The target is a glutaredoxin family protein from Bacillaceae, with this sequence: MLLLYTIEGCSQCHKVKGRLNSLSLPFIERNILKHKSLAAELQAINGEVVIPALRADNKIFTGCQLNKILKDENVHELHLYVDGC

The starting design is a 74-residue helical minibinder: SEEEAAAWKESEAPYPLVFLKKLLKIVSGNKRLKKKVKKLLKKLKKDKSPRSLYRIHKEGIRIYVQFLEEEAQQ

In silico complex, binder last:
Amino acid sequence: MLLLYTIEGCSQCHKVKGRLNSLSLPFIERNILKHKSLAAELQAINGEVVIPALRADNKIFTGCQLNKILKDENVHELHLYVDGC
Amino acid sequence: SEEEAAAWKESEAPYPLVFLKKLLKIVSGNKRLKKKVKKLLKKLKKDKSPRSLYRIHKEGIRIYVQFLEEEAQQ
Repeated sequence: MLLLYTIEGCSQCHKVKGRLNSLSLPFIERNILKHKSLAAELQAINGEVVIPALRADNKIFTGCQLNKILKDENVHELHLYVDGC
Repeated sequence: SEEEAAAWKESEAPYPLVFLKKLLKIVSGNKRLKKKVKKLLKKLKKDKSPRSLYRIHKEGIRIYVQFLEEEAQQ
């Protein structure tokens, strides 16, 4: 299961959502400005709040790691987390 | 390449104006944090380079986290 942590007014969040949609990778958006507990959840998992953040089960991708996993040569790894639906 | 990845990342720098305006409303009851958000809005007006936008975005998130921590402390 893929979870995308976002904030309102984040252009990079919009681009990541567009990328996941174009790849037919279902995800749940978790807006931390709308739901305060999600910021605490992300801090507990990652050690800090970084946006955007893509969570795949117990793994989290931010910054450079997020950009890398969304590249064509790497994105097949994300499909592993959606087949269990 | 690393140069292409860095350039791609800089061209995709978040533009945080909408975020900071919403954050300003969220922290409005905390004078100290409100002042910090206003300072970020001034920096955004002065310097829109990709590096500055990334720094402002990250600092805005830190202010939001600080706000939530202070609310939890009562």

All structures and binding outcomes described here are computational predictions, and none has been measured.

The binder sits on the target through helices 2 and 4. On helix 2, Val18 rests on target Gly9, Phe19 covers target Ile7 and Leu33, and Lys22 forms a salt bridge with target Glu8. On helix 4, His57 and Tyr64 hydrogen-bond to the target backbone at Ile51 and Ile32, while Ile61 and Val65 lie against target Val49. Leu68 and Glu71 meet target Lys36, through packing and a salt bridge respectively.

Each trial mutates the binder and is compared with the baseline, the best design up to that point.

## Trial 1: Glu12Asp/Lys58Arg

Glu12, on helix 2, only grazes target Gln12, and Lys58, on helix 4, has no steady partner. Together the mutations are predicted to strengthen binding greatly, and the variant becomes the baseline.

The pose shifts. Asp12 packs on target Ser11, while Arg58 just brushes target Glu48. Binder Glu4 reaches target Gly63 and binder Tyr15 reaches target Ile7 and Gly9, although Lys22 loses its packing on target Glu8. The shorter acid may let helix 2 settle into a broader contact, but neither mutation is tested alone.

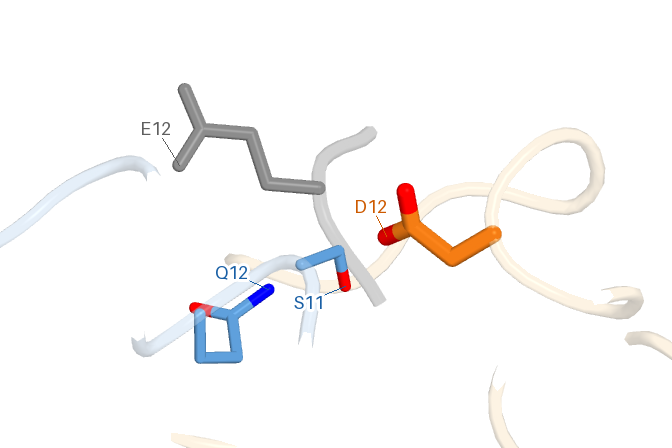
Glu12Asp near target Ser11 and Gln12, with the old binder laid onto the new pose (old side chain gray, new one orange, target residues blue). Only one of the repeated predictions is pictured each time, with dashes for its possible hydrogen bonds; some don't hold up in repeat predictions, and the text doesn't count them.

## Trial 2: Trp8Tyr/Ile61Val

Trp8, in the loop after helix 1, leans on target Gln12. Ile61 contacts the target's hydrophobic Ile7, Val49 and Ile51. Predicted affinity rises sharply, and both mutations join the baseline.

Tyr8 keeps the Gln12 contact, and Val61 keeps Val49 and Ile51 while letting go of Ile7. Binder Asp12 gains a salt bridge to target Lys15, binder Glu3 reaches target Cys64, and binder Tyr15 trades target Ile7 for Ser11. Slightly smaller side chains of similar character may allow a closer fit, though the credit cannot be divided between them.

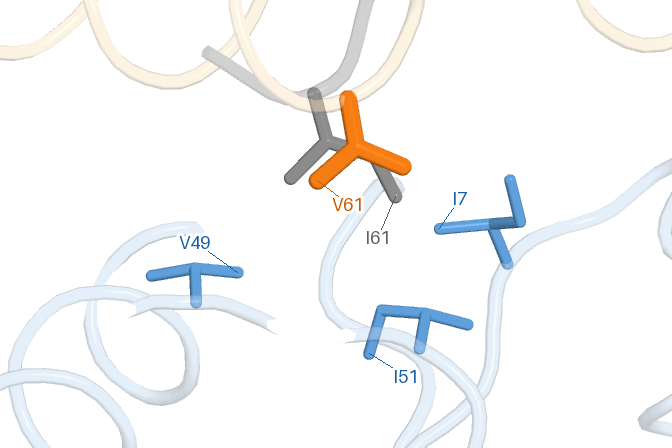
Ile61Val beside target Ile7, Val49 and Ile51.

## Trial 3: Asp12Ser/Lys22Thr

Asp12 packs on target Ser11 and pairs with target Lys15, while Lys22 lies against target Glu8. The pair is predicted to weaken binding greatly, so the baseline stands.

Ser12 has no lasting contact, and Thr22 only skims target Glu8 and Leu33. Binder Ile26 picks up target Leu33, but helix 1 loses its contacts with target Gly63 and Cys64. Removing two charges that each complement a nearby target residue is a plausible cause.

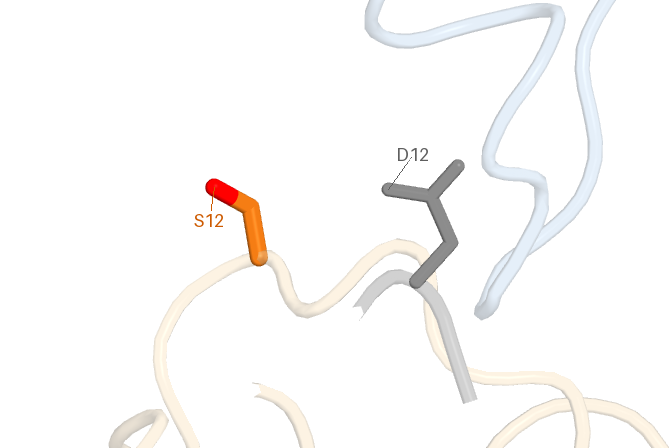
Asp12Ser, with the old binder laid onto the new pose and no target residue close enough to draw.

## Trial 4: Glu4Tyr/Asp12Leu

Glu4, on helix 1, rests on target Gly63 and Cys64, and Asp12 holds target Ser11 and Lys15. Predicted affinity falls steeply, and neither mutation is kept.

Neither new side chain finds a steady partner. Binder Glu3 and Tyr8 also lose contact, as does the backbone hydrogen bond from binder Ala7 to target Lys15. A new salt bridge between binder Arg58 and target Glu48 does not compensate. Leucine resembles aspartate in shape but cannot pair with lysine, which suggests that this polar spot needs more than bulk.

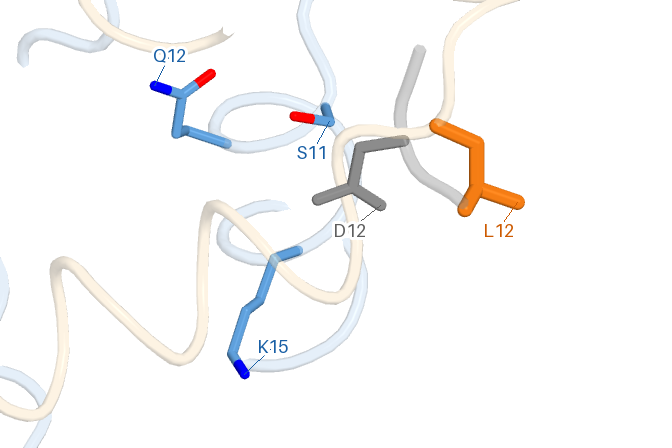
Asp12Leu near target Ser11, Gln12 and Lys15.

## Trial 5: Lys9Glu/Tyr64Gln

Lys9 is a loop residue with no steady target contact. Tyr64 packs on target Ile32 and Leu33 and hydrogen-bonds to the Ile32 backbone. The variant is predicted to bind far more weakly and is dropped.

No reliable pose emerges, so its contacts cannot be read. Tyr64Gln is the likelier cause, since glutamine can hydrogen-bond but lacks the ring's reach and hydrophobic surface. The charge reversal at position 9 may also contribute.

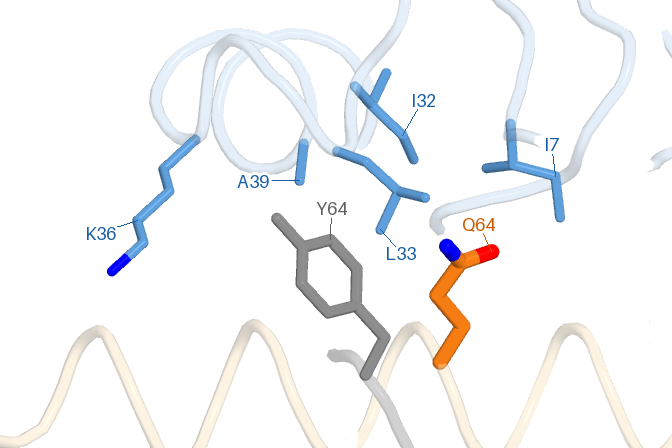
Tyr64Gln with target Ile7, Ile32, Leu33, Lys36 and Ala39.

## Trial 6: Asp12Asn/Val18Phe

Asp12 contacts target Ser11 and Lys15, and Val18 sits on target Gly9. A large fall in predicted affinity leaves the baseline in place.

Asn12 still hydrogen-bonds to Lys15, and Phe18 still covers Gly9. Binder Arg58 and Arg62 both pair with target Glu48, yet helix 1 leaves target Gly63 and Cys64. A neutral amide may be a poor substitute for the salt bridge, or the large ring may disturb the close approach to glycine.

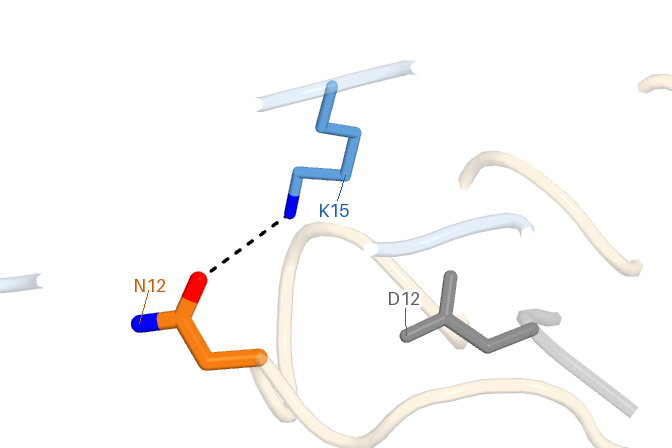
Asp12Asn beside target Lys15, with the old binder laid onto the new pose.

## Trial 7: Glu3Arg/Phe19Ala

Glu3 touches target Cys64, and Phe19 spans target Ile7, Gly9 and Leu33. These mutations are predicted to weaken binding substantially and are set aside.

Arg3 makes no steady contact, Ala19 touches only target Glu8, and binder His57 loses target Ile7. Removing the ring probably leaves the hydrophobic patch poorly covered, with the loss at Cys64 a possible added cost.

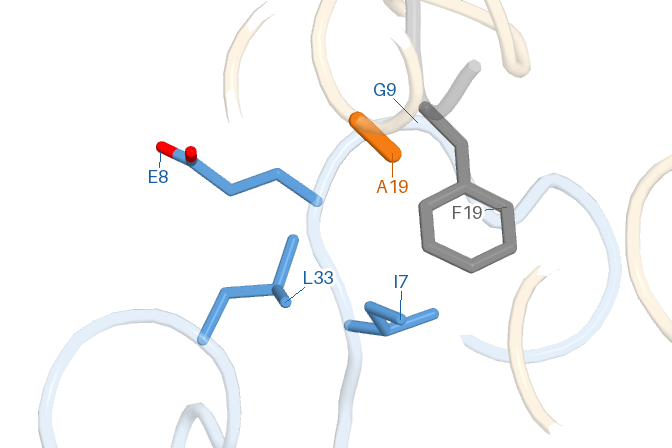
Phe19Ala with target Ile7, Glu8, Gly9 and Leu33.

## Trial 8: Glu3Asp/Leu68Gln

Glu3 rests on target Cys64, and Leu68, toward the end of helix 4, lies along target Lys36. Predicted affinity is essentially unchanged, and the baseline is retained.

Asp3 makes only glancing contact with Cys64. Gln68 still packs on Lys36, although binder Glu71 loses its salt bridge to that lysine. These peripheral contacts appear forgiving, and glutamine can plausibly lie along a lysine chain much as leucine does.

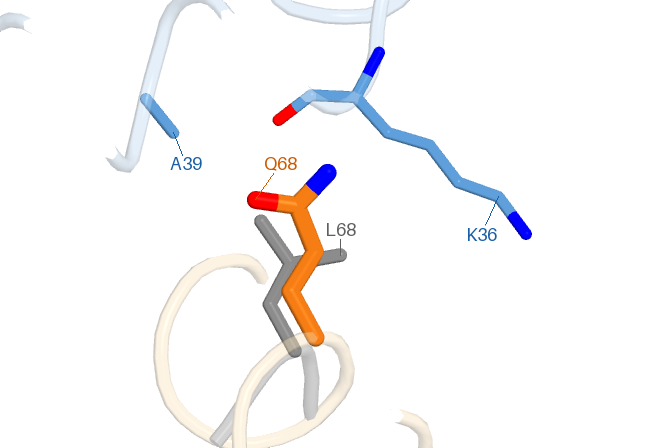
Leu68Gln beside target Lys36 and Ala39.

## Trial 9: Tyr8Lys/Val18Ile

Tyr8 packs on target Gln12, and Val18 on target Gly9. Predicted affinity falls far below the baseline, so the pair is discarded.

Ile18 keeps its contact, but Lys8 has none, and helix 1 loses target Gly63 and Cys64. New backbone hydrogen bonds from binder Ala13 and Tyr15 to target Ser11 do not make up for this, nor does a salt bridge from Arg58 to target Glu48. The ring at position 8 may help position helix 1.

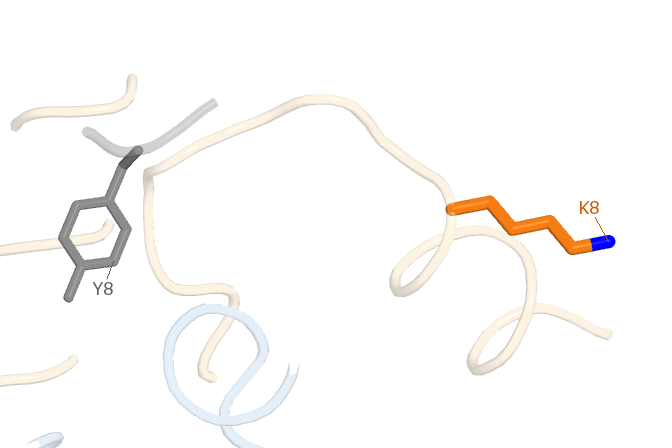
Tyr8Lys, with the old binder laid onto the new pose and no target residue within drawing range.

## Trial 10: Tyr8Gln/Glu69Asp

Tyr8 leans on target Gln12, while Glu69, on helix 4, grazes target Gln43. The combination is predicted to weaken binding considerably and is not carried forward.

Neither replacement holds a target contact. Helix 1 again loses target Gly63 and Cys64 as binder Arg58 pairs with target Glu48. Since Glu69 was hardly engaged, the missing aromatic ring is the more likely explanation.

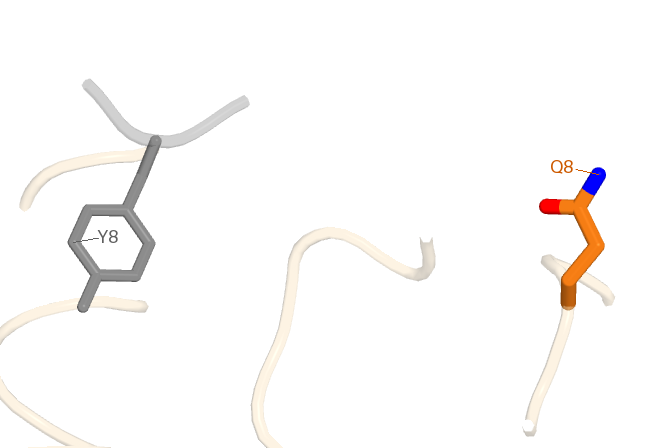
Tyr8Gln, with the old binder laid onto the new pose and no target residue near enough to show.

## Trial 11: Glu3His/Tyr64Lys

Glu3 touches target Cys64, and binder Tyr64 engages target Ile32 and Leu33. Predicted affinity falls heavily, and the baseline stays.

As in trial 5, the binder has no dependable pose. Both variants replace Tyr64, which points to that residue as an anchor. A flexible, charged lysine would be expected to suit its hydrophobic site poorly.

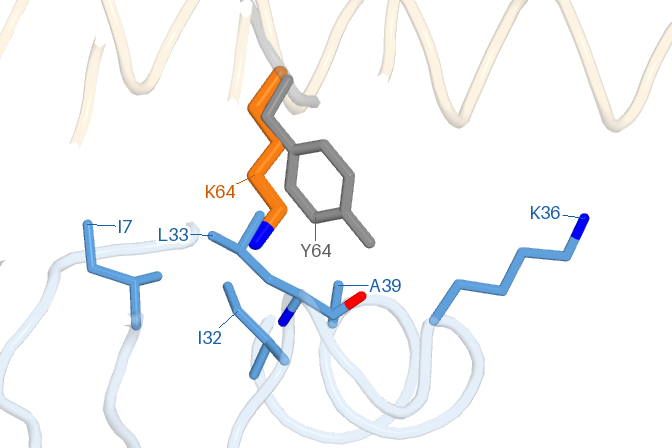
Tyr64Lys near target Ile7, Ile32, Leu33, Lys36 and Ala39, with the variant laid onto the earlier design's pose.

## Trial 12: Asp12Gln/Phe19Ile

Asp12 contacts target Ser11 and Lys15, and Phe19 covers target Ile7, Gly9 and Leu33. Binding is predicted to be much weaker, and both mutations are left behind.

Gln12 only brushes target Gln12 and Lys15. Ile19 keeps Ile7 and Gly9 and adds target Cys10, but misses Leu33. Binder Glu69 gains a hydrogen bond to target Gln43, while helix 1 loses target Gly63 and Cys64. The lost charge and the shorter hydrophobic reach could both matter.

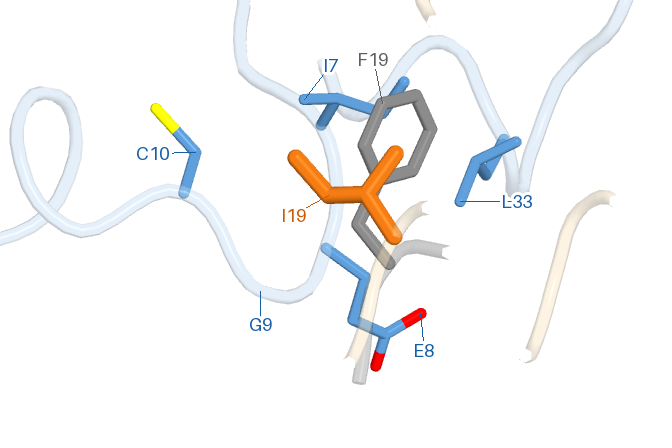
Phe19Ile with target Ile7, Glu8, Gly9, Cys10 and Leu33.

## Trial 13: Tyr15Ser/Lys22Glu

Tyr15, on helix 2, lies across target Gly9, Cys10, Ser11 and His14. Lys22 touches target Glu8. Predicted affinity falls by a wide margin, so the baseline is unchanged.

The pose shifts, and helix 1 loses target Gly63 and Cys64. Ser15 hardly reaches Gly9, while binder Pro14 moves onto Gly9 and His14. Glu22 lies on target Leu33 instead of Glu8. Serine is probably too small to replace the ring, and the new acid may be repelled by Glu8.

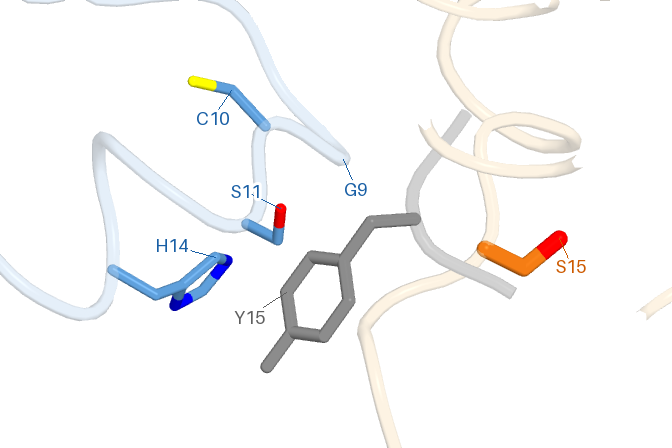
Tyr15Ser with target Gly9, Cys10, Ser11 and His14.

## Trial 14: Tyr8Met/Phe19Met

Tyr8 rests on target Gln12, and Phe19 on target Ile7, Gly9 and Leu33. Replacing both rings is predicted to weaken binding greatly, and the variant is dropped.

Met8 finds no steady partner, and Met19 misses Leu33, although binder Ile26 now reaches it. Helix 1 loses contacts with target Gly63, Cys64 and Lys15. Hydrophobicity alone seems insufficient, perhaps because a flexible chain cannot reproduce a ring's broad, flat face.

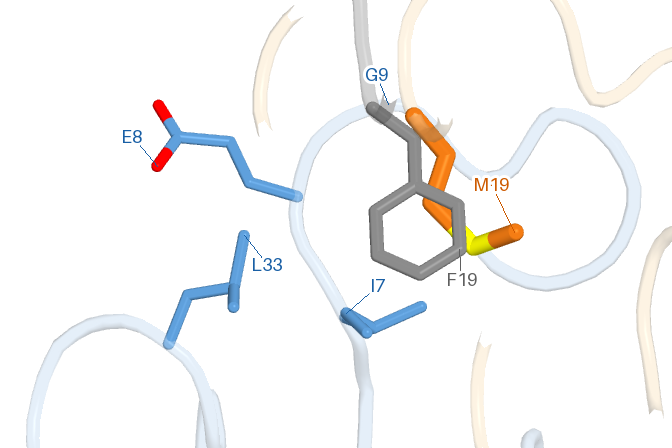
Phe19Met near target Ile7, Glu8, Gly9 and Leu33.

## Trial 15: Asp12Gly/Leu68Ile

Asp12 holds target Ser11 and Lys15, and Leu68 packs on target Lys36. Predicted affinity falls sharply, and the baseline holds.

Ile68 preserves its contact, whereas Gly12 has none. Binder Ala7, Tyr15 and Phe19 lose target Lys15, His14 and Gly9 respectively. These losses cluster around position 12, suggesting that glycine both removes the salt bridge and loosens the helix.

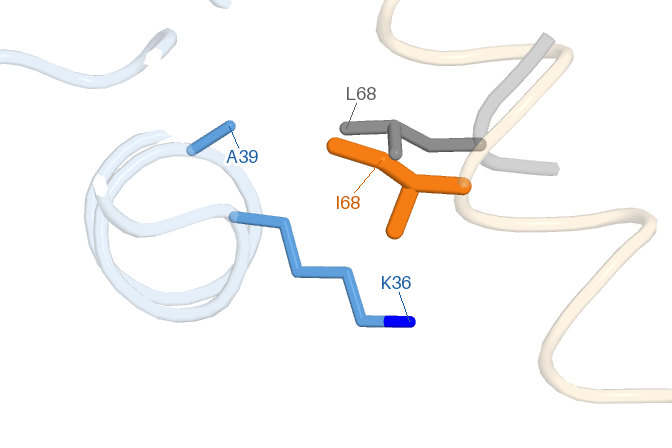
Leu68Ile beside target Lys36 and Ala39.

## Trial 16: Glu10Pro/Lys43Gln

Neither Glu10, at the start of helix 2, nor Lys43, on helix 3, has a steady target contact. Predicted affinity stays about level, and the mutations are not adopted.

Both replacements also stay clear of the target. Proline is often tolerated in the first turn of a helix, which may explain why it does no evident harm here.

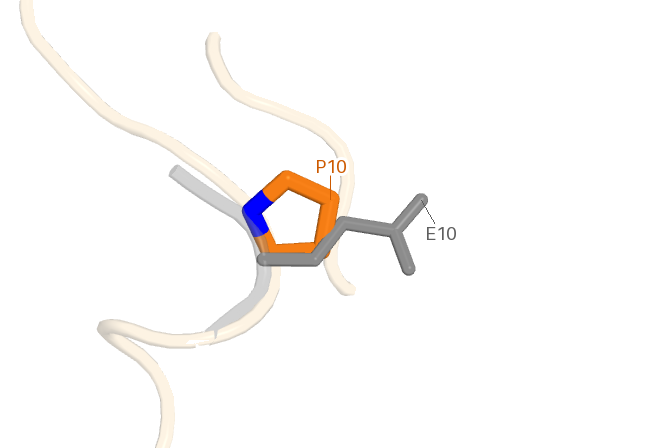
Glu10Pro, with no target residue close enough to draw.

## Trial 17: Tyr15Gln/Glu69Asn

Tyr15 covers target Gly9, Cys10, Ser11 and His14, and Glu69 skims target Gln43. The pair is predicted to weaken binding substantially and is not kept.

The binder takes a different pose. Asn69 packs on target Val49 and hydrogen-bonds to its backbone, but Gln15 has no steady contact. Together with trial 13, this suggests that the Tyr15 ring helps set the binder's orientation.

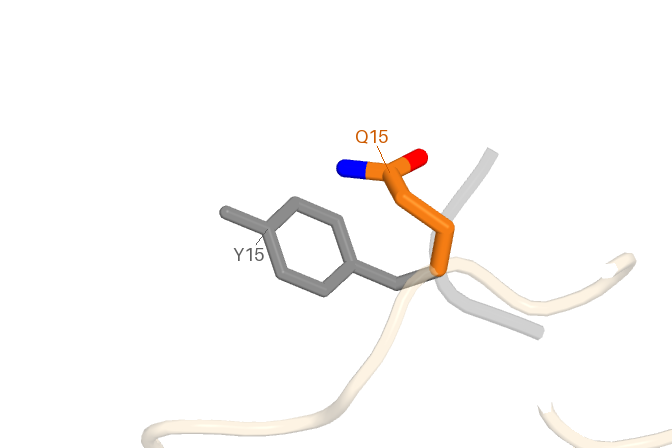
Tyr15Gln, with the old binder laid onto the new pose and no target residue close enough to show.

## The final design and what the target wants

The best design is the trial 2 variant, which carries Trp8Tyr/Glu12Asp/Lys58Arg/Ile61Val. Its modelled interface is confident, and it is predicted to bind far more strongly than the starting design.

Final sequence: SEEEAAAYKESDAPYPLVFLKKLLKIVSGNKRLKKKVKKLLKKLKKDKSPRSLYRIHREGVRIYVQFLEEEAQQ

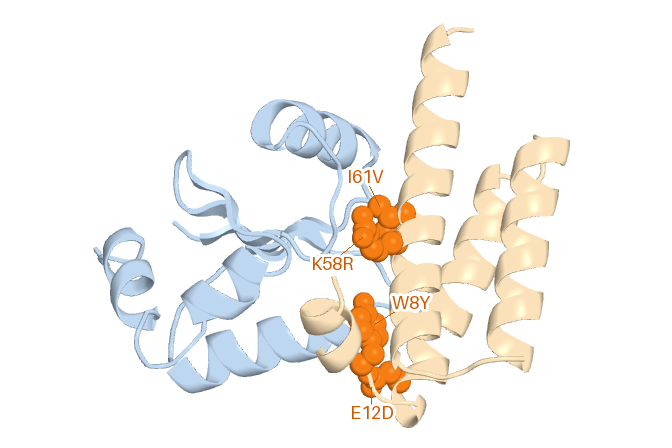
The whole final complex, with the target pale blue, the binder pale orange and the side chains that differ from the start as orange spheres.

Because the mutations come in pairs, preferences at single positions are inferences. The predictions favor aromatic side chains at four binder positions: Tyr8 on target Gln12, Tyr15 across target Gly9 to His14, Phe19 between target Ile7 and Leu33, and Tyr64 on target Ile32 and Leu33. Every variant that removes one of these rings is predicted to bind much more weakly.

At position 12 they favor a short acid that pairs with target Lys15, over serine, leucine, asparagine, glutamine or glycine. The favored design also has compact valines at 18, 61 and 65, Lys22 beside target Glu8, and His57 bonded to the target Ile51 backbone, although positions 57 and 65 are untested. Binder positions 10, 43 and 68 look more tolerant.

The predictions argue against changes that pull helix 1 off target Gly63 and Cys64, a recurring feature of the poorer variants, and against giving up a ring or the Lys15 salt bridge in exchange for new polar contacts at target Glu48 or Gln43.